Mutations in an antibody Fv directed at a TrfB repressor domain protein

The target was the TrfB transcriptional repressor protein domain-containing protein from Pseudomonas.

Target sequence: MTTLQIMSALEFDEQKHKLRTLSAQTNQLARLVLVDGLNNTKAAEIVGMSRQNVNGAMNRVKALLADMPADYVYVKEWMPAKMATEVRAKLKAQKVKNVSGENKSNICK

Starting Fv, with heavy chain (HC) and light chain (LC) each numbered sequentially: VH: EVTLKESGPALVKPTQTLTLTCTFSGFSMSGRGFGAGWIRQPPGKALEWLANIYLFDVKLYNPSLKNRLTISKDTSKNQVVLTMTNMDPVDTATYYCARIYNGVFDVWGQGTMVTVSS VL: DIQMTQSPSSLSASVGDRVTITCLASEDIDNYLAWYQQKPGKAPKLLIYAADNLQSGVPSRFSGSGSGTDYTLTISSLQPEDFATYYCQQSLYSTDTFGGGTKVEIK

Backbone model:
């Protein structure tokens, strides 16, 4: 099982300013998952978030903690080699458009 | 080595409140990924989950018992406390505490037998 | 609330037999399933987590499989020390529901 590493409460508190644009519900969700180690579904039930919304909310949390825009996602998937080449080319083109910004790496795995 | 030990009364009268304490050794309740739960087992019967508590004081209760259960923790004493109100003879069971790690009960106490009778 | 149904409730088998215990969840639990072993007079012991991951120190004759609502614990070659009751438990939802248990007796 490959997952985002569980953080200490102190580590989370040091980074929670990156989540200031997210709702209180999503911030509580982030603490349950990243500090307490709950799965997304159990955490969603606790905070009153629908199962359909929790994965998207956690993706936004992970993006912001990685200093990426909230609509970015980290992807680690098997795919056909030709598809991987196309994805890498599109990521490179997007990086060129963002010439001045040093964003966190857009790693396609 | 992580160990847990339950303590509390062996005998409780009907209608009384049961208070059980779980004491952790070899693991910090203020560390990452803390969780603890209580599970009971009537003699000869199946395990029944009662309650969980997590680092940020998030609490989960068995819905059929939630009006009778309170779980709390004291991080300075490495203790988790379960209170169960209005005890009845059907609540006679062995009560276990267990550590929650990665969503499962990975370390269990030896259990404490609680008998509810007049 | 999620119901967990174990079958069989009990079984008898000989040393060396392959033993299979099943656990059926009332809803998809997405592999958030654990297996525990409990010997008489003892606390339960974690065997398998996340449906198919063997806990450290557990003999390799134990294995877990399944997905969705259907899960299986297999003991590939039953040993005398495997006399015990086995419980499944789902941990996906806000309740941690145990199955009713399967008692394994050695002939």
């Amino acid at each position: 099982m490959t997952t985002l590493q569980i953080m200490s409460a102190l580590e989370f508190d040091e980074q929670k300013h990156k989540l200031r644009t997210l709702s209180a519900q999503t911030n509580q969700l982030a603490r349950l998952v990243l500090v307490d180690g709950l799965n997304n579904t159990k955490a969603a039930e606790i905070v009153g978030m629908s199962r359909q919304n929790v994965n998207g909310a956690m993706n936004r949390v992970k993006a912001l903690l990685a200093d990426m825009p909230a609509d970015y996602v980290y992807v680690k998937e098997w795919m056909p080699a030709k598809m991987a080449t196309e994805v890498r080319a599109k990521l490179k083109a997007q990086k060129v458009k963002n010439v001045s910004g040093e964003n966190k790496s857009n790693i396609c795995k | 080595e992580v160990t847990l030990k339950e303590s509390g009364p062996a005998l409780v009268k009907p209608t009384q409140t049961l208070t059980l304490t779980c004491t952790f050794s070899g693991f910090s309740m203020s560390g990452r990924g803390f969780g603890a739960g209580w599970i009971r087992q009537p003699p000869g019967k199946a395990l029944e989950w009662l309650a969980n508590i997590y680092l940020f004081d998030v609490k989960l209760y068995n819905p059929s018992l939630k009006n009778r259960l309170t779980i709390s923790k004291d991080t300075s004493k490495n203790q988790v406390v379960l209170t169960m109100t209005n005890m009845d003879p059907v609540d006679t069971a062995t009560y276990y505490c267990a550590r929650i790690y990665n969503g499962v009960f990975d370390v269990w106490g030896q259990g404490t037998m609680v008998t509810v009778s007049s | 609330d999620i119901q967990m149904t174990q079958s069989p409730s009990s079984l008898s088998a000989s040393v060396g037999d392959r033993v299979t215990i099943t656990c059926l969840a009332s809803e998809d639990i997405d592999n958030y399933l654990a297996w525990y072993q409990q010997k008489p007079g003892k606390a339960p012991k974690l065997l398998i987590y996340a449906a198919d991951n063997l806990q450290s120190g557990v003999p390799s004759r134990f294995s877990g499989s399944g997905s969705g609502t259907d899960y299986t614990l297999t003991i590939s070659s039953l040993q005398p020390e495997d006399f015990a009751t086995y419980y499944c438990q789902q941990s996906l939802y806000s309740t941690d529901t145990f199955g009713g248990g399967t008692k394994v007796e050695i002939k």

All structures and effects on binding were computed rather than measured.

Engineered into the starting design, which was the first reference, HC R32Q and LC D96F were predicted to loosen binding. The arginine in CDR-H1 had formed a salt bridge with target E11, and the aspartate in CDR-L3 another with target K42. The variant could not be placed reliably on the target. Losing those charge pairs was a likely cause, although their shares could not be separated.

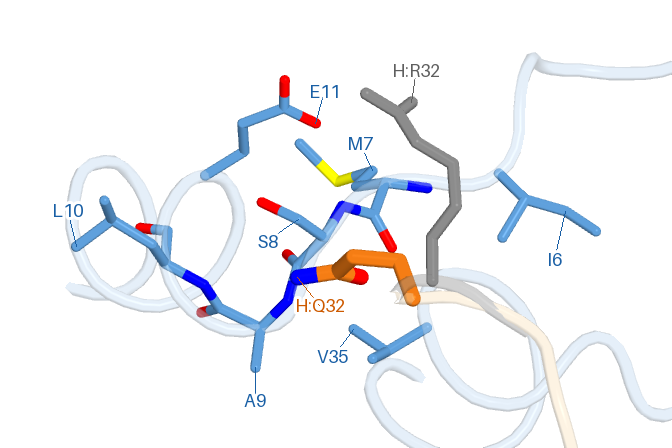
HC R32Q, overlaid on the earlier pose, is shown near target I6, S8 and E11, with the old side chain gray, the new one orange and target residues blue. Dashes in these pictures mark polar contacts in a single prediction; some don't hold up in repeat predictions, and the text doesn't count them.

Once LC Y32V and LC L92A were made, the binder was expected to grip about as tightly as the reference. Position 32 in CDR-L1 traded target N39 for target M1, while A92 in CDR-L3 kept the main-chain hydrogen bond to target K42. LC S91 gained a bond to that lysine, but HC contacts with target V35, D36 and I46 were lost. Neither mutation was kept.

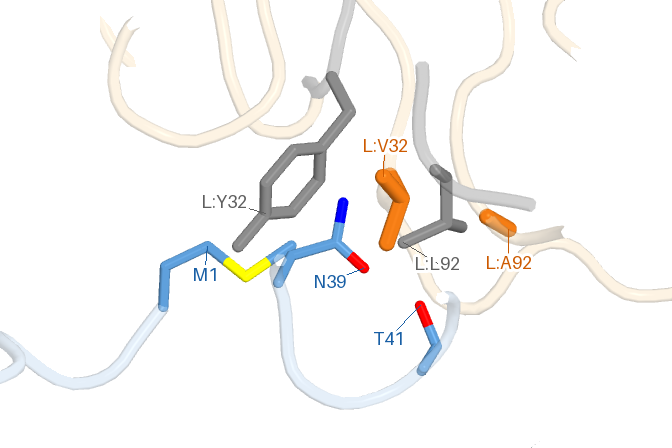
LC L92A and LC Y32V are shown with target M1, N39 and T41.

The next step examined HC Y54I, and predicted binding was diminished by it. The tyrosine in CDR-H2 had rested against target D36 and L38, whereas the isoleucine variant had no dependable binding geometry. A branched aliphatic group apparently could not replace the broad ring, and the tyrosine stayed.

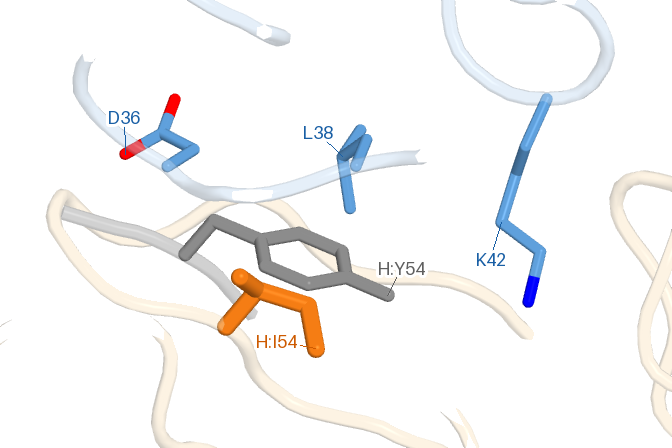
HC Y54I is shown with target D36, L38 and K42.

In this binder, LC E27Q with LC Y93N did not appreciably alter computed binding. Position 27 in CDR-L1 lost a glancing contact with target R51. Position 93 in CDR-L3 gave up its packing against target T41 and R51 but kept its backbone hydrogen bond to target K42, while HC contacts were both gained and lost. The ring seemed dispensable, and the reference was unchanged.

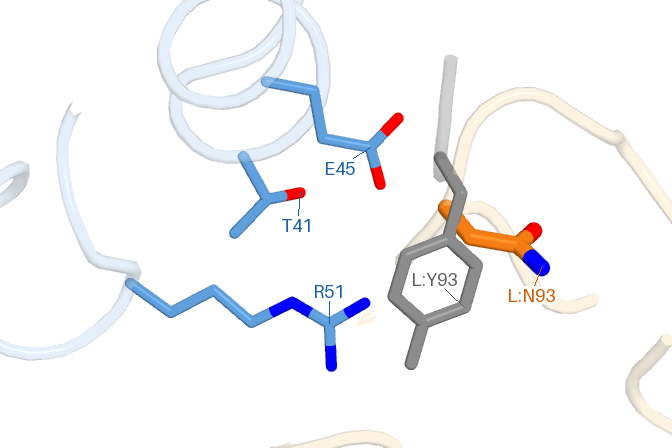
LC Y93N is shown with target T41, E45 and R51.

When HC F56T was modelled, it came out far ahead of the reference. The phenylalanine in CDR-H2 had lain against the helical target residues R31, V35 and D36. Threonine preserved that packing and added hydrogen bonds to D36 through both backbone and side chain. A small hydroxyl-bearing residue probably suited this partly charged patch better than a nonpolar ring. The variant became the reference.

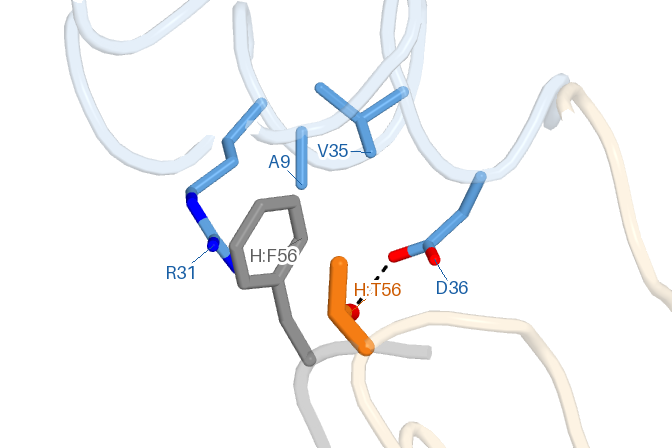
HC F56T is shown with target R31, V35 and D36.

Introduced into the new reference, LC L92T was predicted to preserve binding. Threonine lost a backbone hydrogen bond to target N39 but, like leucine, touched target T41 and bonded to the main chain of target K42. Those contacts evidently did not need the whole leucine side chain. The mutation was not adopted.

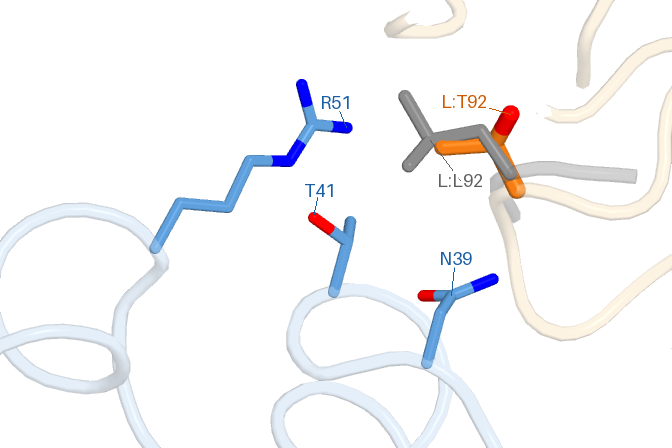
LC L92T is shown with target N39, T41 and R51.

With HC N102R and LC Y93S in place, the binder was expected to grip more tightly than the reference. Serine kept the backbone bond to target K42 but shed the tyrosine's contacts with target T41, E45 and R51, and LC E27 formed a salt bridge with R51. Removing the ring may have allowed that pairing. Position 102 in CDR-H3 had no stable target contact before or after, though an indirect contribution remained possible. Both mutations were carried forward.

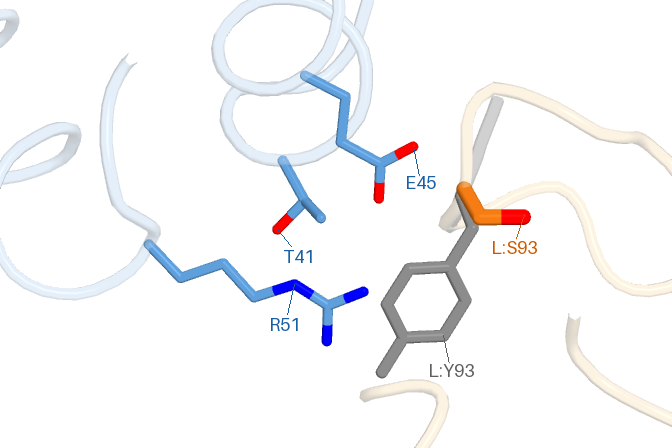
LC Y93S is shown with target T41, E45 and R51.

LC S91Y was then examined, and computed binding was essentially unaffected. This CDR-L3 position hydrogen-bonded to target N39 and K42 through its backbone with either residue, which probably explained its tolerance of a much larger side chain. Serine was retained.

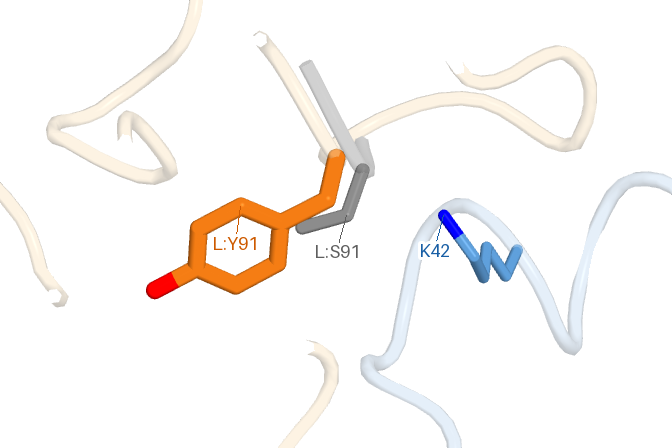
LC S91Y is shown with target K42.

LC S94K made little difference to predicted binding. The serine in CDR-L3 had engaged target E45 through its hydroxyl, its backbone and close packing. Lysine kept the latter two but formed no salt bridge, a reminder that neighbouring opposite charges need not pair. The reference stood.

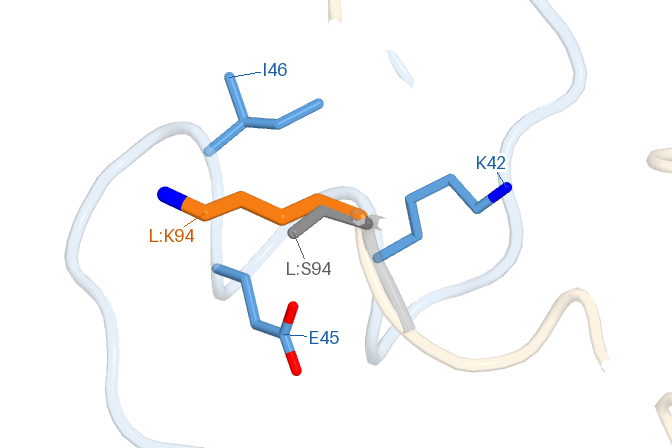
LC S94K is shown with target K42, E45 and I46.

Modelled together, HC R32Y and LC L92D fell far behind the reference. The tyrosine only grazed target I6, losing the arginine's hydrogen bond there and its salt bridge with target E11. The aspartate bonded to target T41 and paired with target R51, but LC E27 lost its own bridge to R51. Backbone bonds from LC 92 to target N39 and K42, and from LC S91 to K42, also disappeared. Either mutation could have done the damage, and both were dropped.

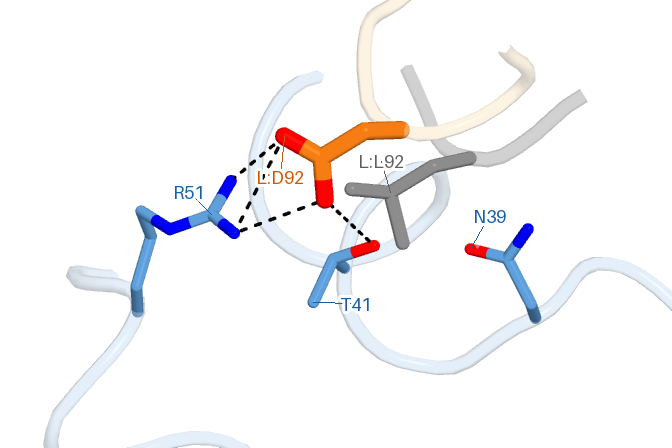
LC L92D is shown with target N39, T41 and R51.

Built into the reference, HC V58S and LC Y32R were predicted to leave binding much as it was. In CDR-H2, a hydrophobic contact with target L32 gave way to a hydrogen bond with target D36, perhaps an even exchange. The arginine lay against target N39 as the tyrosine had. Neither was carried forward.

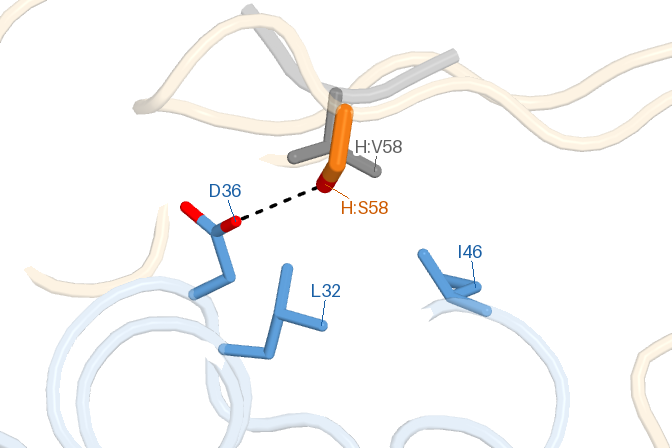
HC V58S is shown with target L32, D36 and I46.

After HC G33R and LC S93K were made, the binder was expected to hold the target more loosely than the reference did. The glycine in CDR-H1 had only skimmed target I6, V35 and D36, and the arginine settled against I6. The lysine kept the backbone bond to target K42 and reached target E45, but brought its positive charge close to target R51. Repulsion may have outweighed the added packing, although the new arginine could also have been responsible. The pair was discarded.

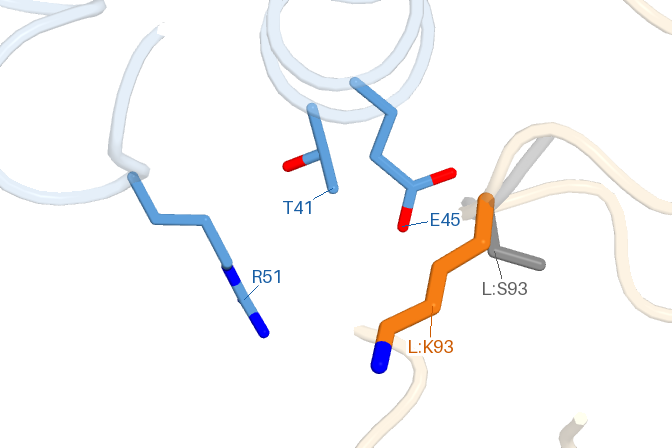
LC S93K is shown with target T41, E45 and R51.

Another step examined LC D96W, which greatly diminished predicted binding. The aspartate's salt bridge with target K42 was removed, and no trustworthy arrangement of the complex emerged. This single mutation pointed to the importance of the aspartate, which was retained, although lost charge and added bulk could both have mattered.

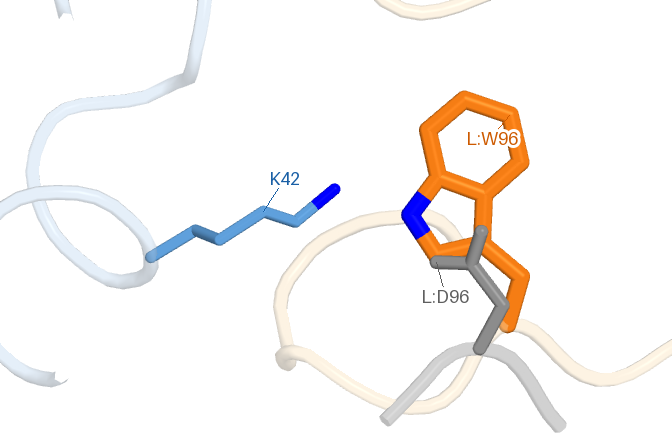
LC D96W is shown with target K42.

In this binder, HC R102K with LC L92V reduced computed binding. Neither residue at HC 102 engaged the target steadily. Valine kept the contacts with target T41 and K42 but lost the backbone bond to target N39, and HC L60 no longer lay against K42. Threonine had lost the same N39 bond without penalty, so the contacts did not fully explain the result. Neither mutation was kept.

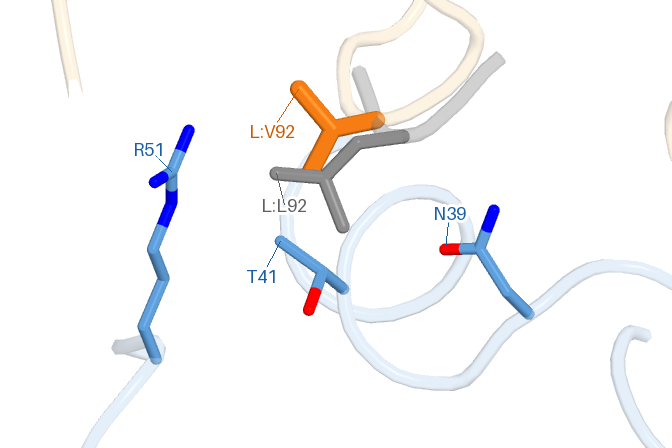
LC L92V is shown with target N39, T41 and R51.

When LC Y32T and LC S93G were modelled, the variant came out far behind the reference and was set aside. Threonine scarcely reached target N39, where the tyrosine had packed, and LC L92 lost its backbone bond to that residue. Glycine still bonded to target K42 but may have made CDR-L3 too flexible. Weaker support around N39 was another plausible cause.

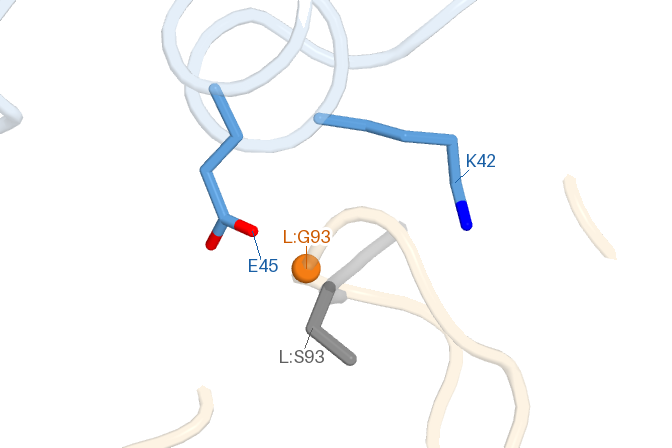
LC S93G is shown with target K42 and E45.

Engineered into the reference, LC Y32F and LC A50M were predicted to preserve binding. Phenylalanine covered target N39 as tyrosine had, suggesting that the hydroxyl was unnecessary. Position 50 in CDR-L2 made no lasting target contact as either alanine or methionine. The reference was unchanged.

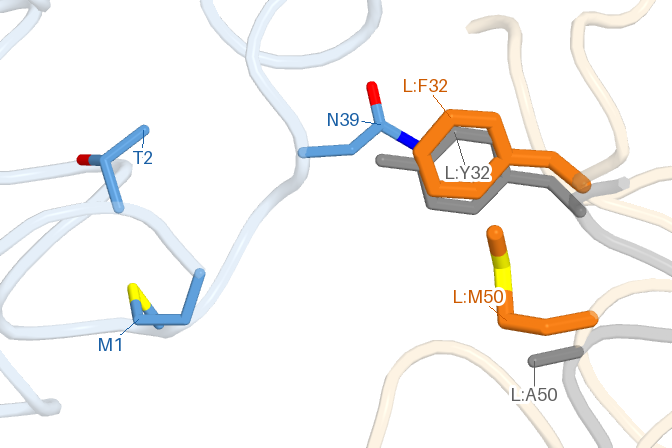
LC Y32F and LC A50M are shown with target M1, T2 and N39.

The best design overall carried HC F56T, HC N102R and LC Y93S. It was predicted to bind far better than the start, with moderate confidence in its modelled interface.

Final sequence: VH: EVTLKESGPALVKPTQTLTLTCTFSGFSMSGRGFGAGWIRQPPGKALEWLANIYLTDVKLYNPSLKNRLTISKDTSKNQVVLTMTNMDPVDTATYYCARIYRGVFDVWGQGTMVTVSS VL: DIQMTQSPSSLSASVGDRVTITCLASEDIDNYLAWYQQKPGKAPKLLIYAADNLQSGVPSRFSGSGSGTDYTLTISSLQPEDFATYYCQQSLSSTDTFGGGTKVEIK

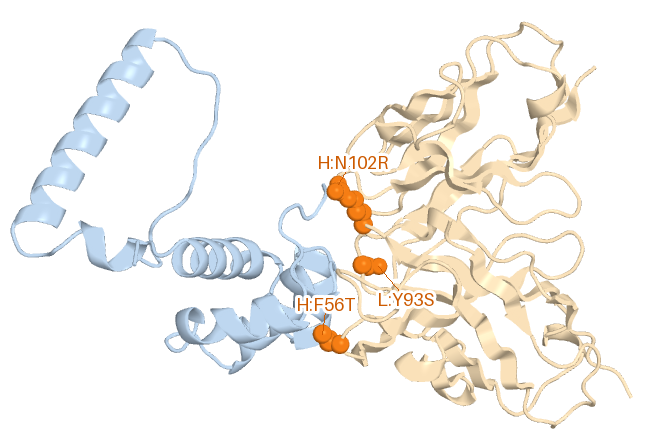
The final complex is shown with the target pale blue, the binder pale orange and the side chains that differ from the start as orange spheres.

Against this target, the predictions favored complementary charges: LC D96 facing target K42, HC R32 facing target E11 and, less certainly, LC E27 facing target R51. Around target D36, they favored the aromatic HC Y54 and a small hydrogen-bonding residue at HC 56, where threonine gave the clearest gain. HC V58 and HC L60 supplied packing nearby. Serine at LC 93 and arginine at HC 102 were favored as a pair.

LC 91 to 94 held target N39, K42 and E45 largely through the backbone and tolerated several side chains, while an aromatic ring or arginine at LC 32 maintained packing on N39. The predictions argued against bulky aromatics at LC 96 and isoleucine at HC 54. More tentatively, because these came in pairs, they disfavored replacing HC R32 or HC R102, or placing arginine at HC 33, threonine at LC 32, aspartate or valine at LC 92, or lysine or glycine at LC 93.